# Fitting a nanobody to a Microbacterium N-acetyltransferase domain

How does a binder cover greasy side chains without stranding the charges beside them? This site on an N-acetyltransferase domain-containing protein from Microbacterium poses that problem, with a hydrophobic strand and an exposed tryptophan near acidic helix residues.

Target: MPAGSPDCARSPTRVPAAPGAPERTYPVGVTELRFTNEADASRYTLYRGDDLVGVLDYRDDGRTVAMTRAYTVPTFRGHGYAGDLVSRAVGELEQRGDRGVIPVCWYVADWFEANPAHRGLLKRTA

Starting nanobody: QVQLVESGGGLVQVGGSLRLSCVVSGSISSMPLMGWYRQAPGKRREMVADIYAFDITDYAGSVKGRFTISRDNAKKTSYLQMNNVKPEDTGVYYCRLERRGDYWGQGTQVTVSS

Here is the predicted structure of the unmutated complex.
């Protein structure tokens, strides 16, 4: 079978923390998160300290950012980090005001369904 | 379980028109990425058209201006309107859906005759 399909989701269904495991810190929105646009690699990244949390791959043609793949590192799944990463990427593009967004990845599409205030970015896809 | 069934293929004369349909059945809440791909004998399967969430569309350069992808979410159906067809449009046309997985139909043959 062909492997040419966009690879959108490595974000599995949310999994609860194992019973009895030491409670990990849940740093959603905390100061230790580092959000970066790695333009040379065409991806947004989210780090917690030195740990990679997730990646949002894109293609940028100078007018439109096609968000092609959302991936959350398995140990960080179920904590809202994929949504946080998309939210931060969208916010940066809104601040710049020079790009539209194509939600190629199903997760990003779902995010825009859930966040209608941000759909103005989709109108800039011409 | 999700199934995609294409219909509407067949023989069409050069310059003619044909409309392909793809009905999605099974347990799926939305169809955020649907597409049409085609494969000619001896060639790799190639993208023809994609329709993303919010009806944003994209086309292969060879079909732009001649083909139109559309969708009816109430009927769970994707369409490919093929106008002004050319011999190079001959092939098996496959419907594709991406939602937590990659789903393909079995294909429908389109043959453009001169």
């Amino acid at each position: 079978m062909p492997a040419g399909s966009p690879d959108c989701a490595r974000s599995p269904t949310r999994v609860p923390a194992a019973p009895g495991a030491p409670e990990r810190t849940y740093p959603v929105g905390v100061t230790e998160l580092r959000f970066t646009n790695e333009a040379d690699a065409s991806r947004y990244t989210l780090y917690r300290g030195d740990d990679l949390v997730g990646v949002l791959d894109y293609r940028d043609d100078g007018r439109t950012v096609a968000m092609t793949r959302a991936y959350t590192v398995p140990t960080f799944r179920g904590h809202g980090y994929a949504g946080d990463l998309v939210s931060r990427a969208v916010g940066e593009l809104e601040q710049r005001g020079d790009r539209g967004v194509i939600p190629v990845c199903w997760y990003v599409a779902d995010w825009f369904e859930a966040n209608p205030a941000h759909r103005g970015l989709l109108k800039r896809t011409a | 379980q999700v199934q995609l069934v294409e219909s509407g293929g067949g023989l069409v004369q050069v310059g003619g028109s044909l409309r392909l349909s793809c009905v999605v059945s099974g347990s799926i809440s939305s169809m955020p990425l649907m597409g049409w791909y085609r494969q000619a004998p001896g060639k790799r399967r190639e993208m023809v058209a994609d329709i993303y969430a919010f009806d944003i569309t994209d086309y292969a350069g060879s079909v732009k201006g001649r083909f139109t992808i559309s969708r009816d979410n109430a009927k769970k159906t994707s369409y490919l309107q093929m106008n002004n067809v050319k011999p190079e449009d001959t092939g098996v046309y496959y419907c594709r859906l991406e939602r937590r997985g990659d789903y393909w139909g079995q294909g429908t043959q389109v043959t453009v005759s001169s």

All structures and effects of sequence changes here come from computational prediction, not measurement. Numbering runs sequentially along each chain, without an antibody scheme.

Initially, the binder's CDR2 loop lays Y52, F54 and I56 on the target's strand around I102 and nearby helical residues. Binder P32 (CDR1), R99 and R100 (CDR3) meet target W106. Each trial modifies the running best, and only improvements are kept.

## Trial 1: Y52F, I56D, R96I

This variant's predicted affinity falls sharply, and no reliable pose emerges. Binder Y52 loses its hydroxyl, and a charge replaces I56, which lay against target I102. Either could hurt, as could changing R96, though it had no stable contact.

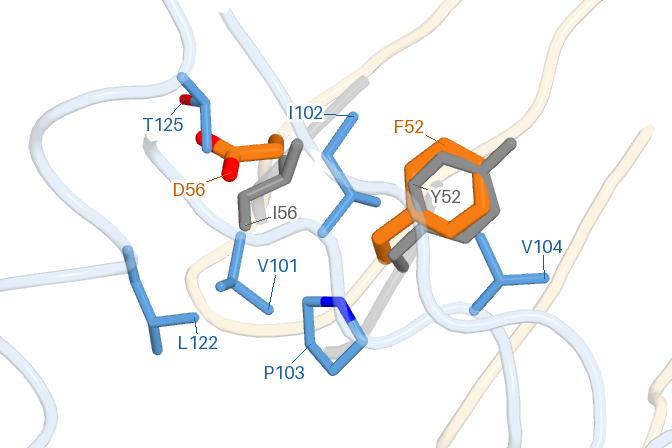
I56D and Y52F overlaid on the earlier pose near target I102 and V104, with old side chains gray, new ones orange and target residues blue. Here and below, any dashes link polar atoms that lie close in one sampled model; the description keeps to bonds found in a majority of the models.

## Trial 2: P32A, D58E

This form is predicted to outperform the running best, and replaces it. Binder A32 keeps proline's contact with target W106. In CDR2, E58 gains a salt bridge to target R59, plausibly through its longer reach, and the shifted pose brings binder I56 onto target P103. Neither change is tested alone.

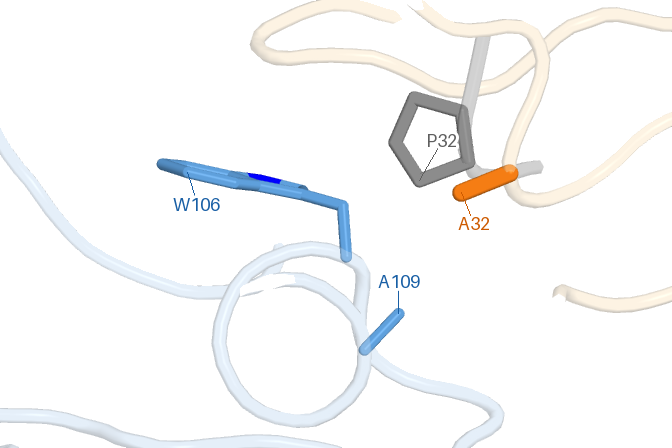
P32A beside target W106 and A109.

## Trial 3: Y52F, F54L

Carrying these changes, the binder forms a far weaker predicted interaction, with no dependable pose. Binder Y52 had rested on target I102 and V104, and F54 on F112, R119 and L122. Both replacements are hydrophobic, so greasiness alone seems insufficient.

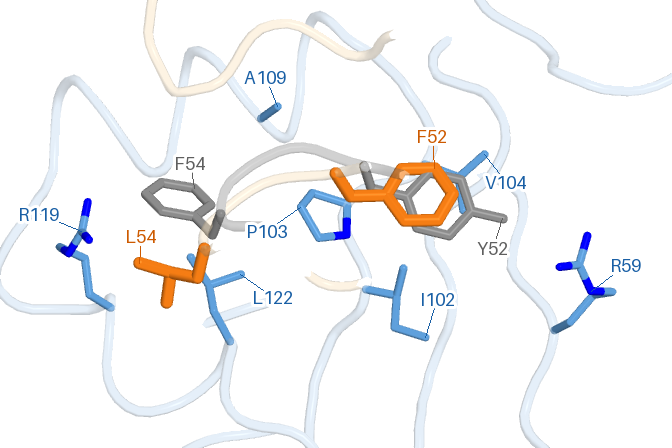
F54L and Y52F near target I102, V104, R119 and L122.

## Trial 4: Y52L, F54S

Predicted affinity drops steeply, and the pose is again uncertain. Removing both of the binder's rings probably leaves too little surface to cover the target's strand and the patch around F112.

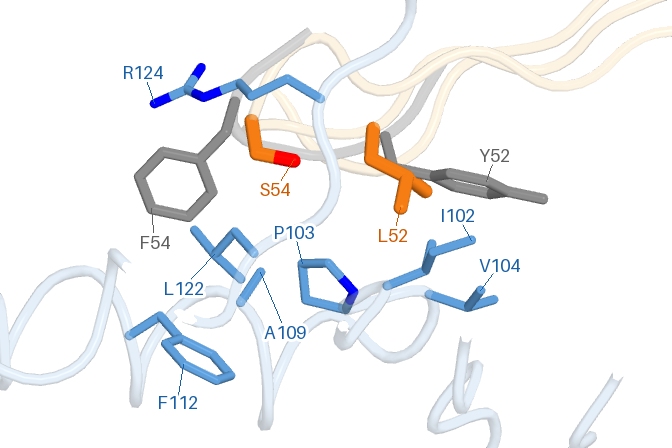
F54S and Y52L overlaid on the earlier pose near target I102, V104 and F112.

## Trial 5: L33S

Against the target, the L33S form is predicted to perform better and becomes the running best. This CDR1 position only grazes target V104 before and after, so its own contacts explain little. The pose adjusts, perhaps helped by lost bulk: binder F54 gains target E113, I56 gains L122 and E58 gains I102, while A53 leaves A109.

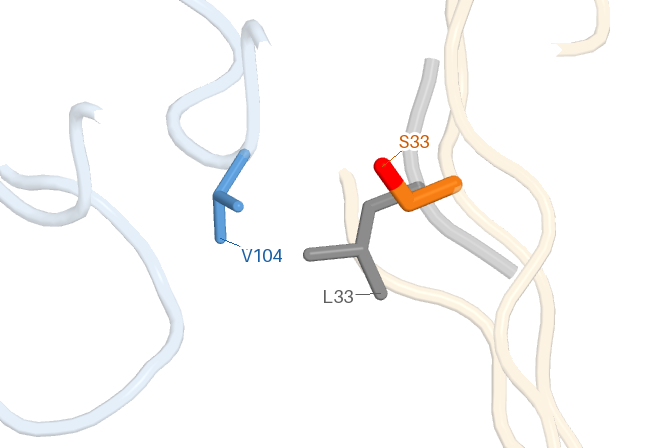
L33S beside target V104.

## Trial 6: Y59D

With Y59D, the modelled interaction about matches that of the running best, so the change is not kept. Neither side chain at this binder CDR2 position holds a target contact, which may explain the tolerance.

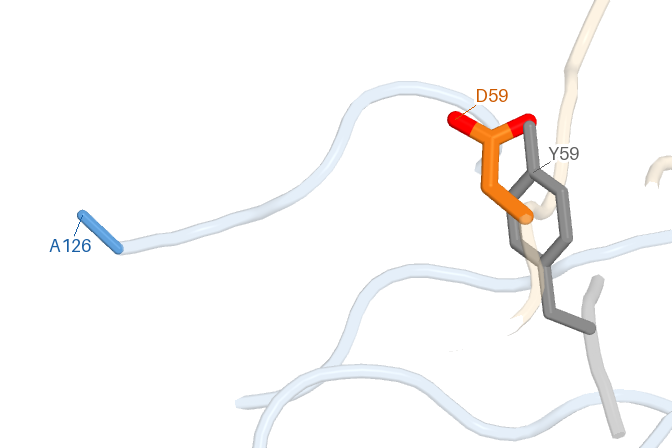
Y59D with target A126.

## Trial 7: S33G, Y52I

The variant's expected affinity decreases greatly. Binder G33 loses touch with target V104, and I52 meets P103 instead of tyrosine's partners, I102 and V104. In the altered pose, binder I56 also leaves target I102, and M31 leaves the helix. New hydrogen bonds from binder S29 and S30 to target D110 apparently cannot compensate.

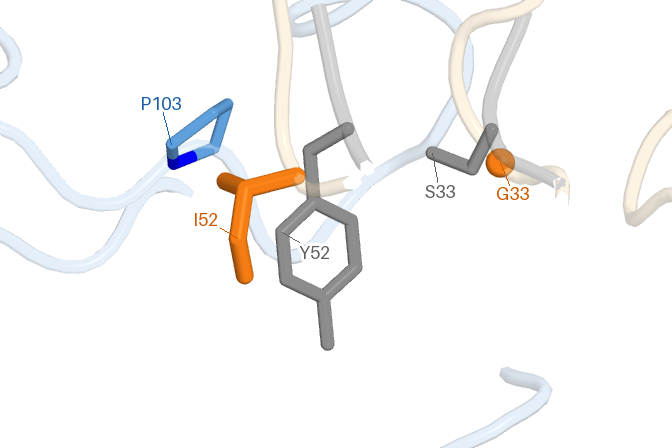
Y52I and S33G near target P103, with the old binder overlaid on the new pose.

## Trial 8: M31I, S33N

This form is predicted to perform far worse than the running best. Binder N33 gains a hydrogen bond to the target's V104 backbone, but the pose moves and I31 loses methionine's contacts with A109 and E113. The branched isoleucine may fit poorly against this helix.

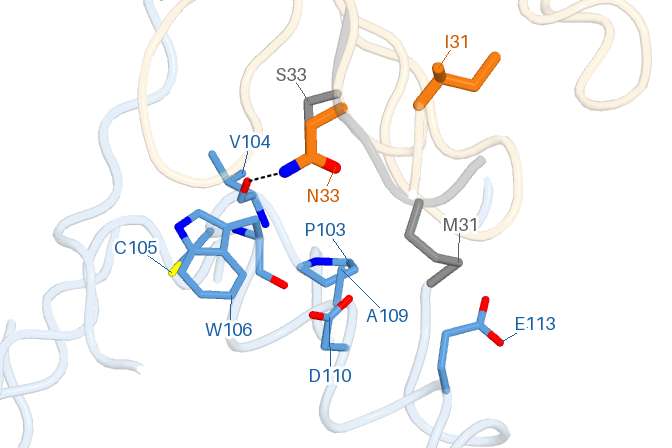
S33N and M31I near target V104, A109 and E113.

## Trial 9: M31S, E98N, R99Y

Carrying these three changes, the binder forms a stronger predicted interaction and becomes the running best. Binder S31 sits against target A109 and D110, hydrogen bonding to D110's side chain and backbone. Y99 trades arginine's salt bridge with D110 for packing and a hydrogen bond, while still covering W106.

The pose shifts, and binder S30 bonds to target E113; N98, like the glutamate before it, only skims the target. Neutral hydroxyls seem to suit this acidic helix, though the changes share the credit.

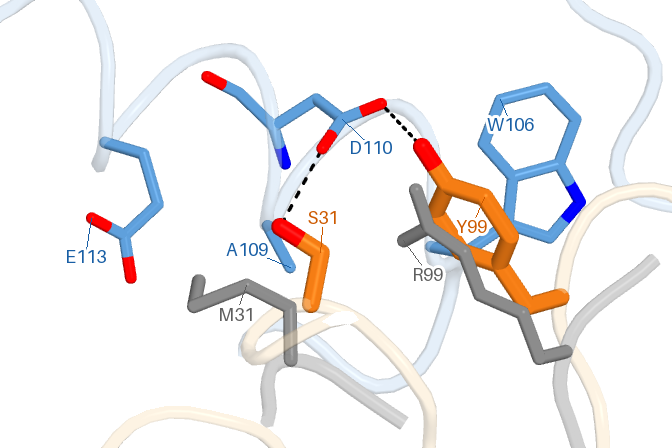
M31S and R99Y beside target W106, A109, D110 and E113.

## Trial 10: S30L, S31R, R100D

Predicted affinity falls a long way. Binder R31 forms a salt bridge with target D110, but the hydrogen bonds of S30, S31 and Y99 disappear as the pose moves. D100 merely brushes target W106, where arginine had packed, and adds negative charge near target D7.

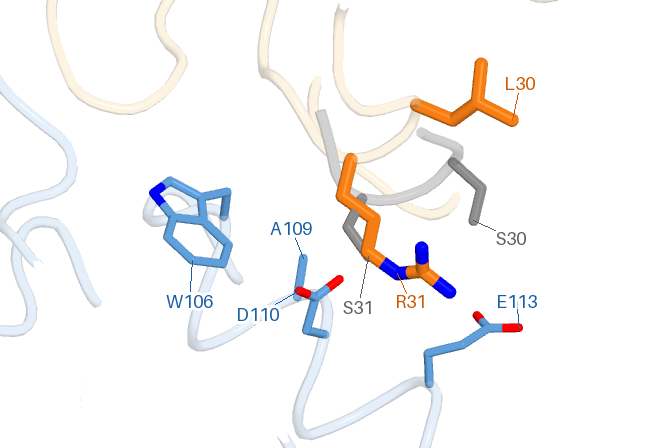
S31R and S30L near target D110 and E113.

## Trial 11: S31L, S33N

The model puts this form below the running best. Binder L31 touches target E113 but cannot make serine's side-chain bonds to D110, and S30 loses its bond to E113. Those losses seem to outweigh N33's bond to the target's V104 backbone and a new salt bridge from binder R100 to D110.

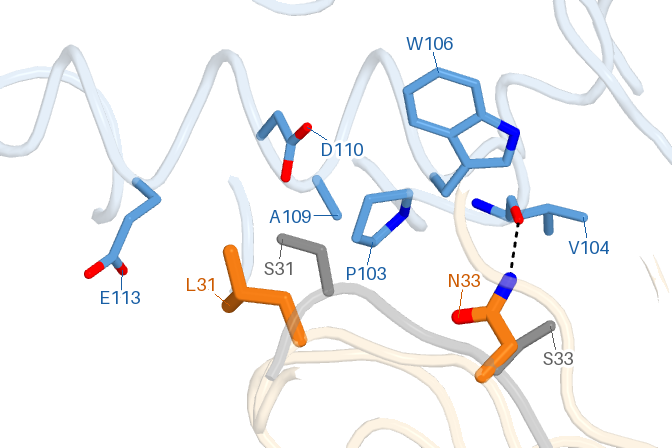
S31L and S33N near target V104, D110 and E113.

## Trial 12: S29H, S31Y, R100Q

With these changes, the computed interaction is much weaker. Binder H29 and Y31 spread over target W106 and hydrogen bond to D110 and E113, respectively. Yet Q100 scarcely reaches W106, the earlier bonds of S30, S31 and Y99 vanish, and F54 leaves target R119. The larger CDR1 side chains may force a poorer pose.

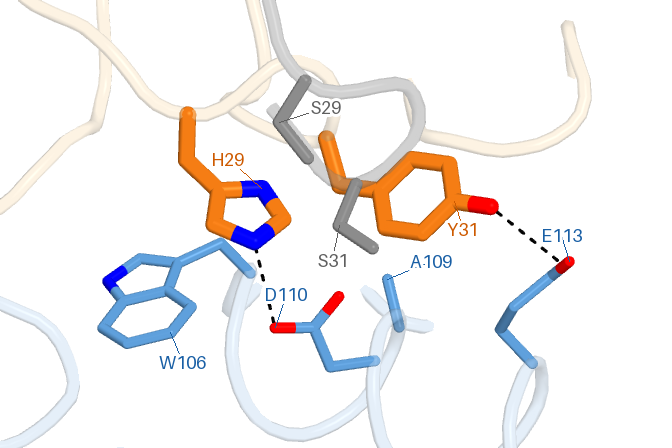
S31Y and S29H beside target W106, D110 and E113.

## Trial 13: N98E

The N98E variant's predicted affinity holds about level, so N98 stays. The binder's glutamate rests on target C8 and W106, which asparagine only brushed. This reversal suggests that E98N contributed little in trial 9.

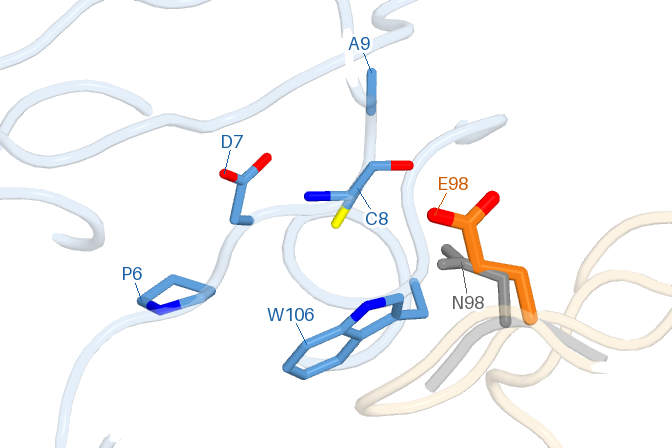
N98E near target C8 and W106.

## Trial 14: S33V, Y52R, E58Y

This form is predicted to fare far worse, with no trustworthy pose. Binder R52 puts a charge where tyrosine covered target I102 and V104, and Y58 cannot form a salt bridge with target R59. V33's part cannot be separated from theirs.

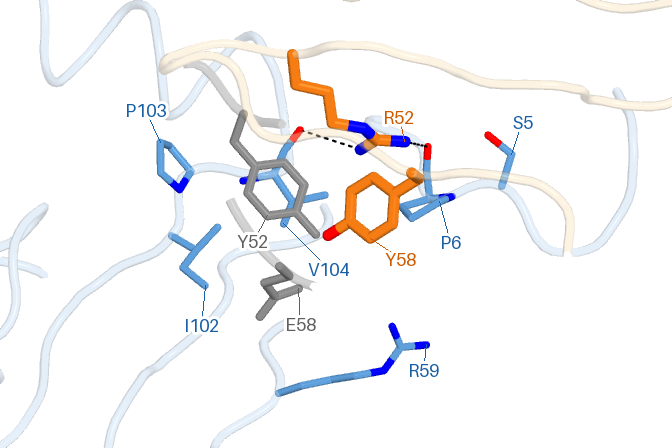
Y52R and E58Y near target R59, I102 and V104.

## Trial 15: N98E, Y99R

Carrying this pair, the binder forms a weaker predicted interaction. Binder R99 still covers target W106 and restores the salt bridge to D110, but the pose shifts, E98 loses contact and S31 loses its bond to D110's backbone. Since N98E alone made little difference, Y99R is the likely cause.

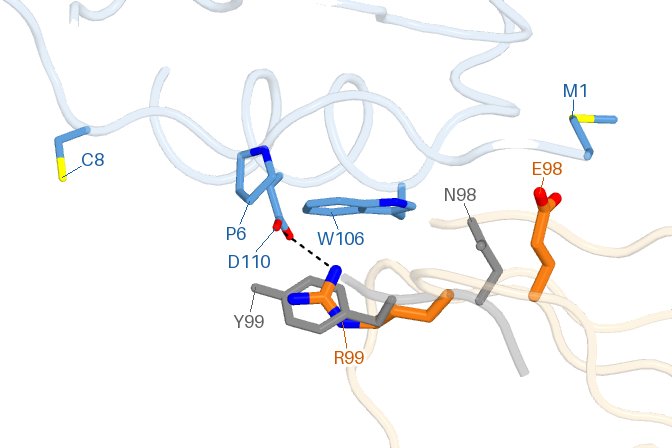
Y99R and N98E near target W106 and D110.

## Trial 16: S31N, I56L

Predicted affinity decreases. Binder L56 keeps isoleucine's contacts with target I102, P103 and L122. N31 bonds to target D110 and E113 but misses D110's backbone, while binder S30 and F54 lose E113. That points tentatively to position 31.

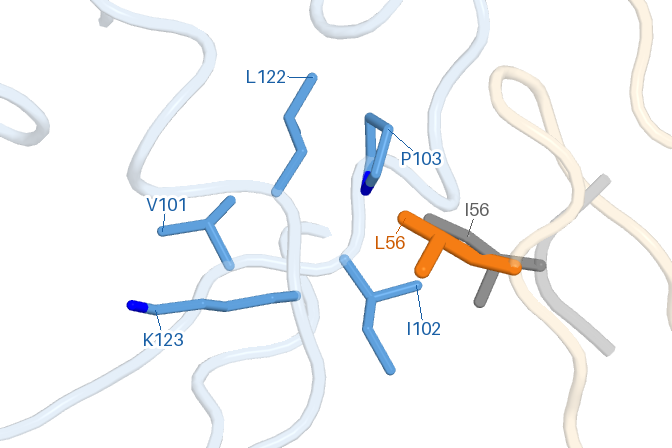
I56L beside target I102, P103 and L122.

## Trial 17: R96Y, R100M

Against the target, this form is expected to trail the running best. Binder Y96 retains arginine's contact with target P6 and adds a bond to its backbone, while M100 stays on W106. However, S31 loses its bond to the target's D110 backbone, and Y99 its bond to D110. Removing positive charge near an acidic surface may also cost something.

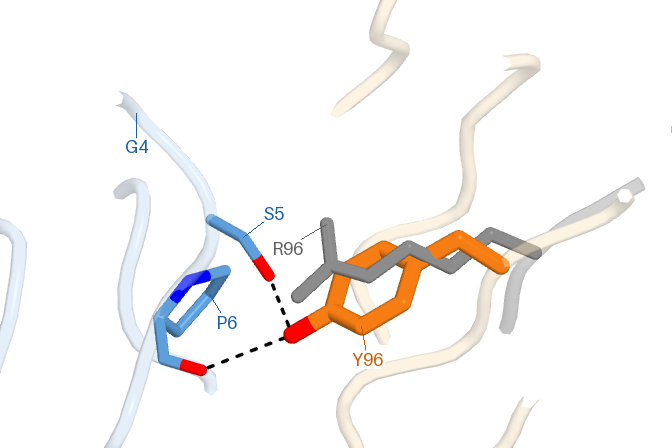
R96Y beside target G4, S5 and P6.

## What this target wants

The best design comes from trial 9 and carries M31S, P32A, L33S, D58E, E98N and R99Y. It is predicted to bind far better than the start, with a confidently modelled interface.

Final nanobody: QVQLVESGGGLVQVGGSLRLSCVVSGSISSSASMGWYRQAPGKRREMVADIYAFDITEYAGSVKGRFTISRDNAKKTSYLQMNNVKPEDTGVYYCRLNYRGDYWGQGTQVTVSS

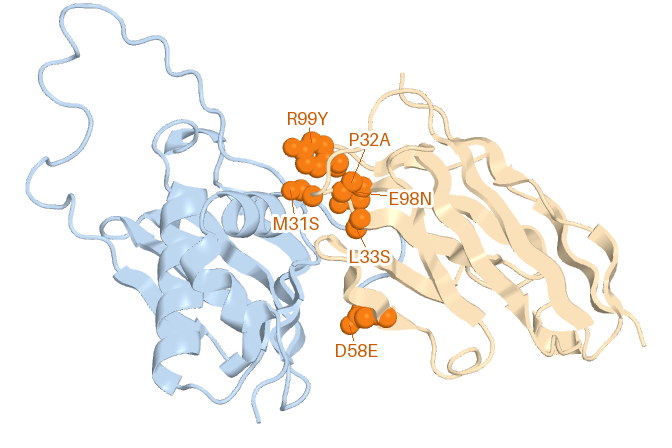
The final complex, with the target pale blue, the binder pale orange and side chains that differ from the start as orange spheres.

The predictions favor a hydrophobic CDR2 core: binder Y52 on target I102 and V104, aromatic F54 against F112, E113, R119 and L122, and aliphatic I56 over I102, P103 and L122. Beside it, acidic E58 pairs with target R59. Every variant replacing Y52 fares far worse, though each also carries other changes.

At the acidic helix, they favor hydroxyls: small serines at binder positions 30 and 31 for target E113 and D110, and tyrosine at 99 to bond with D110 while covering W106 alongside R100. Binder position 33 does better with serine than leucine, while 59 and 98 tolerate the changes tried.

The predictions argue against stripping CDR2's rings, putting charge into its core, enlarging S31, or giving up the hydrogen bonds around target D110 for a salt bridge.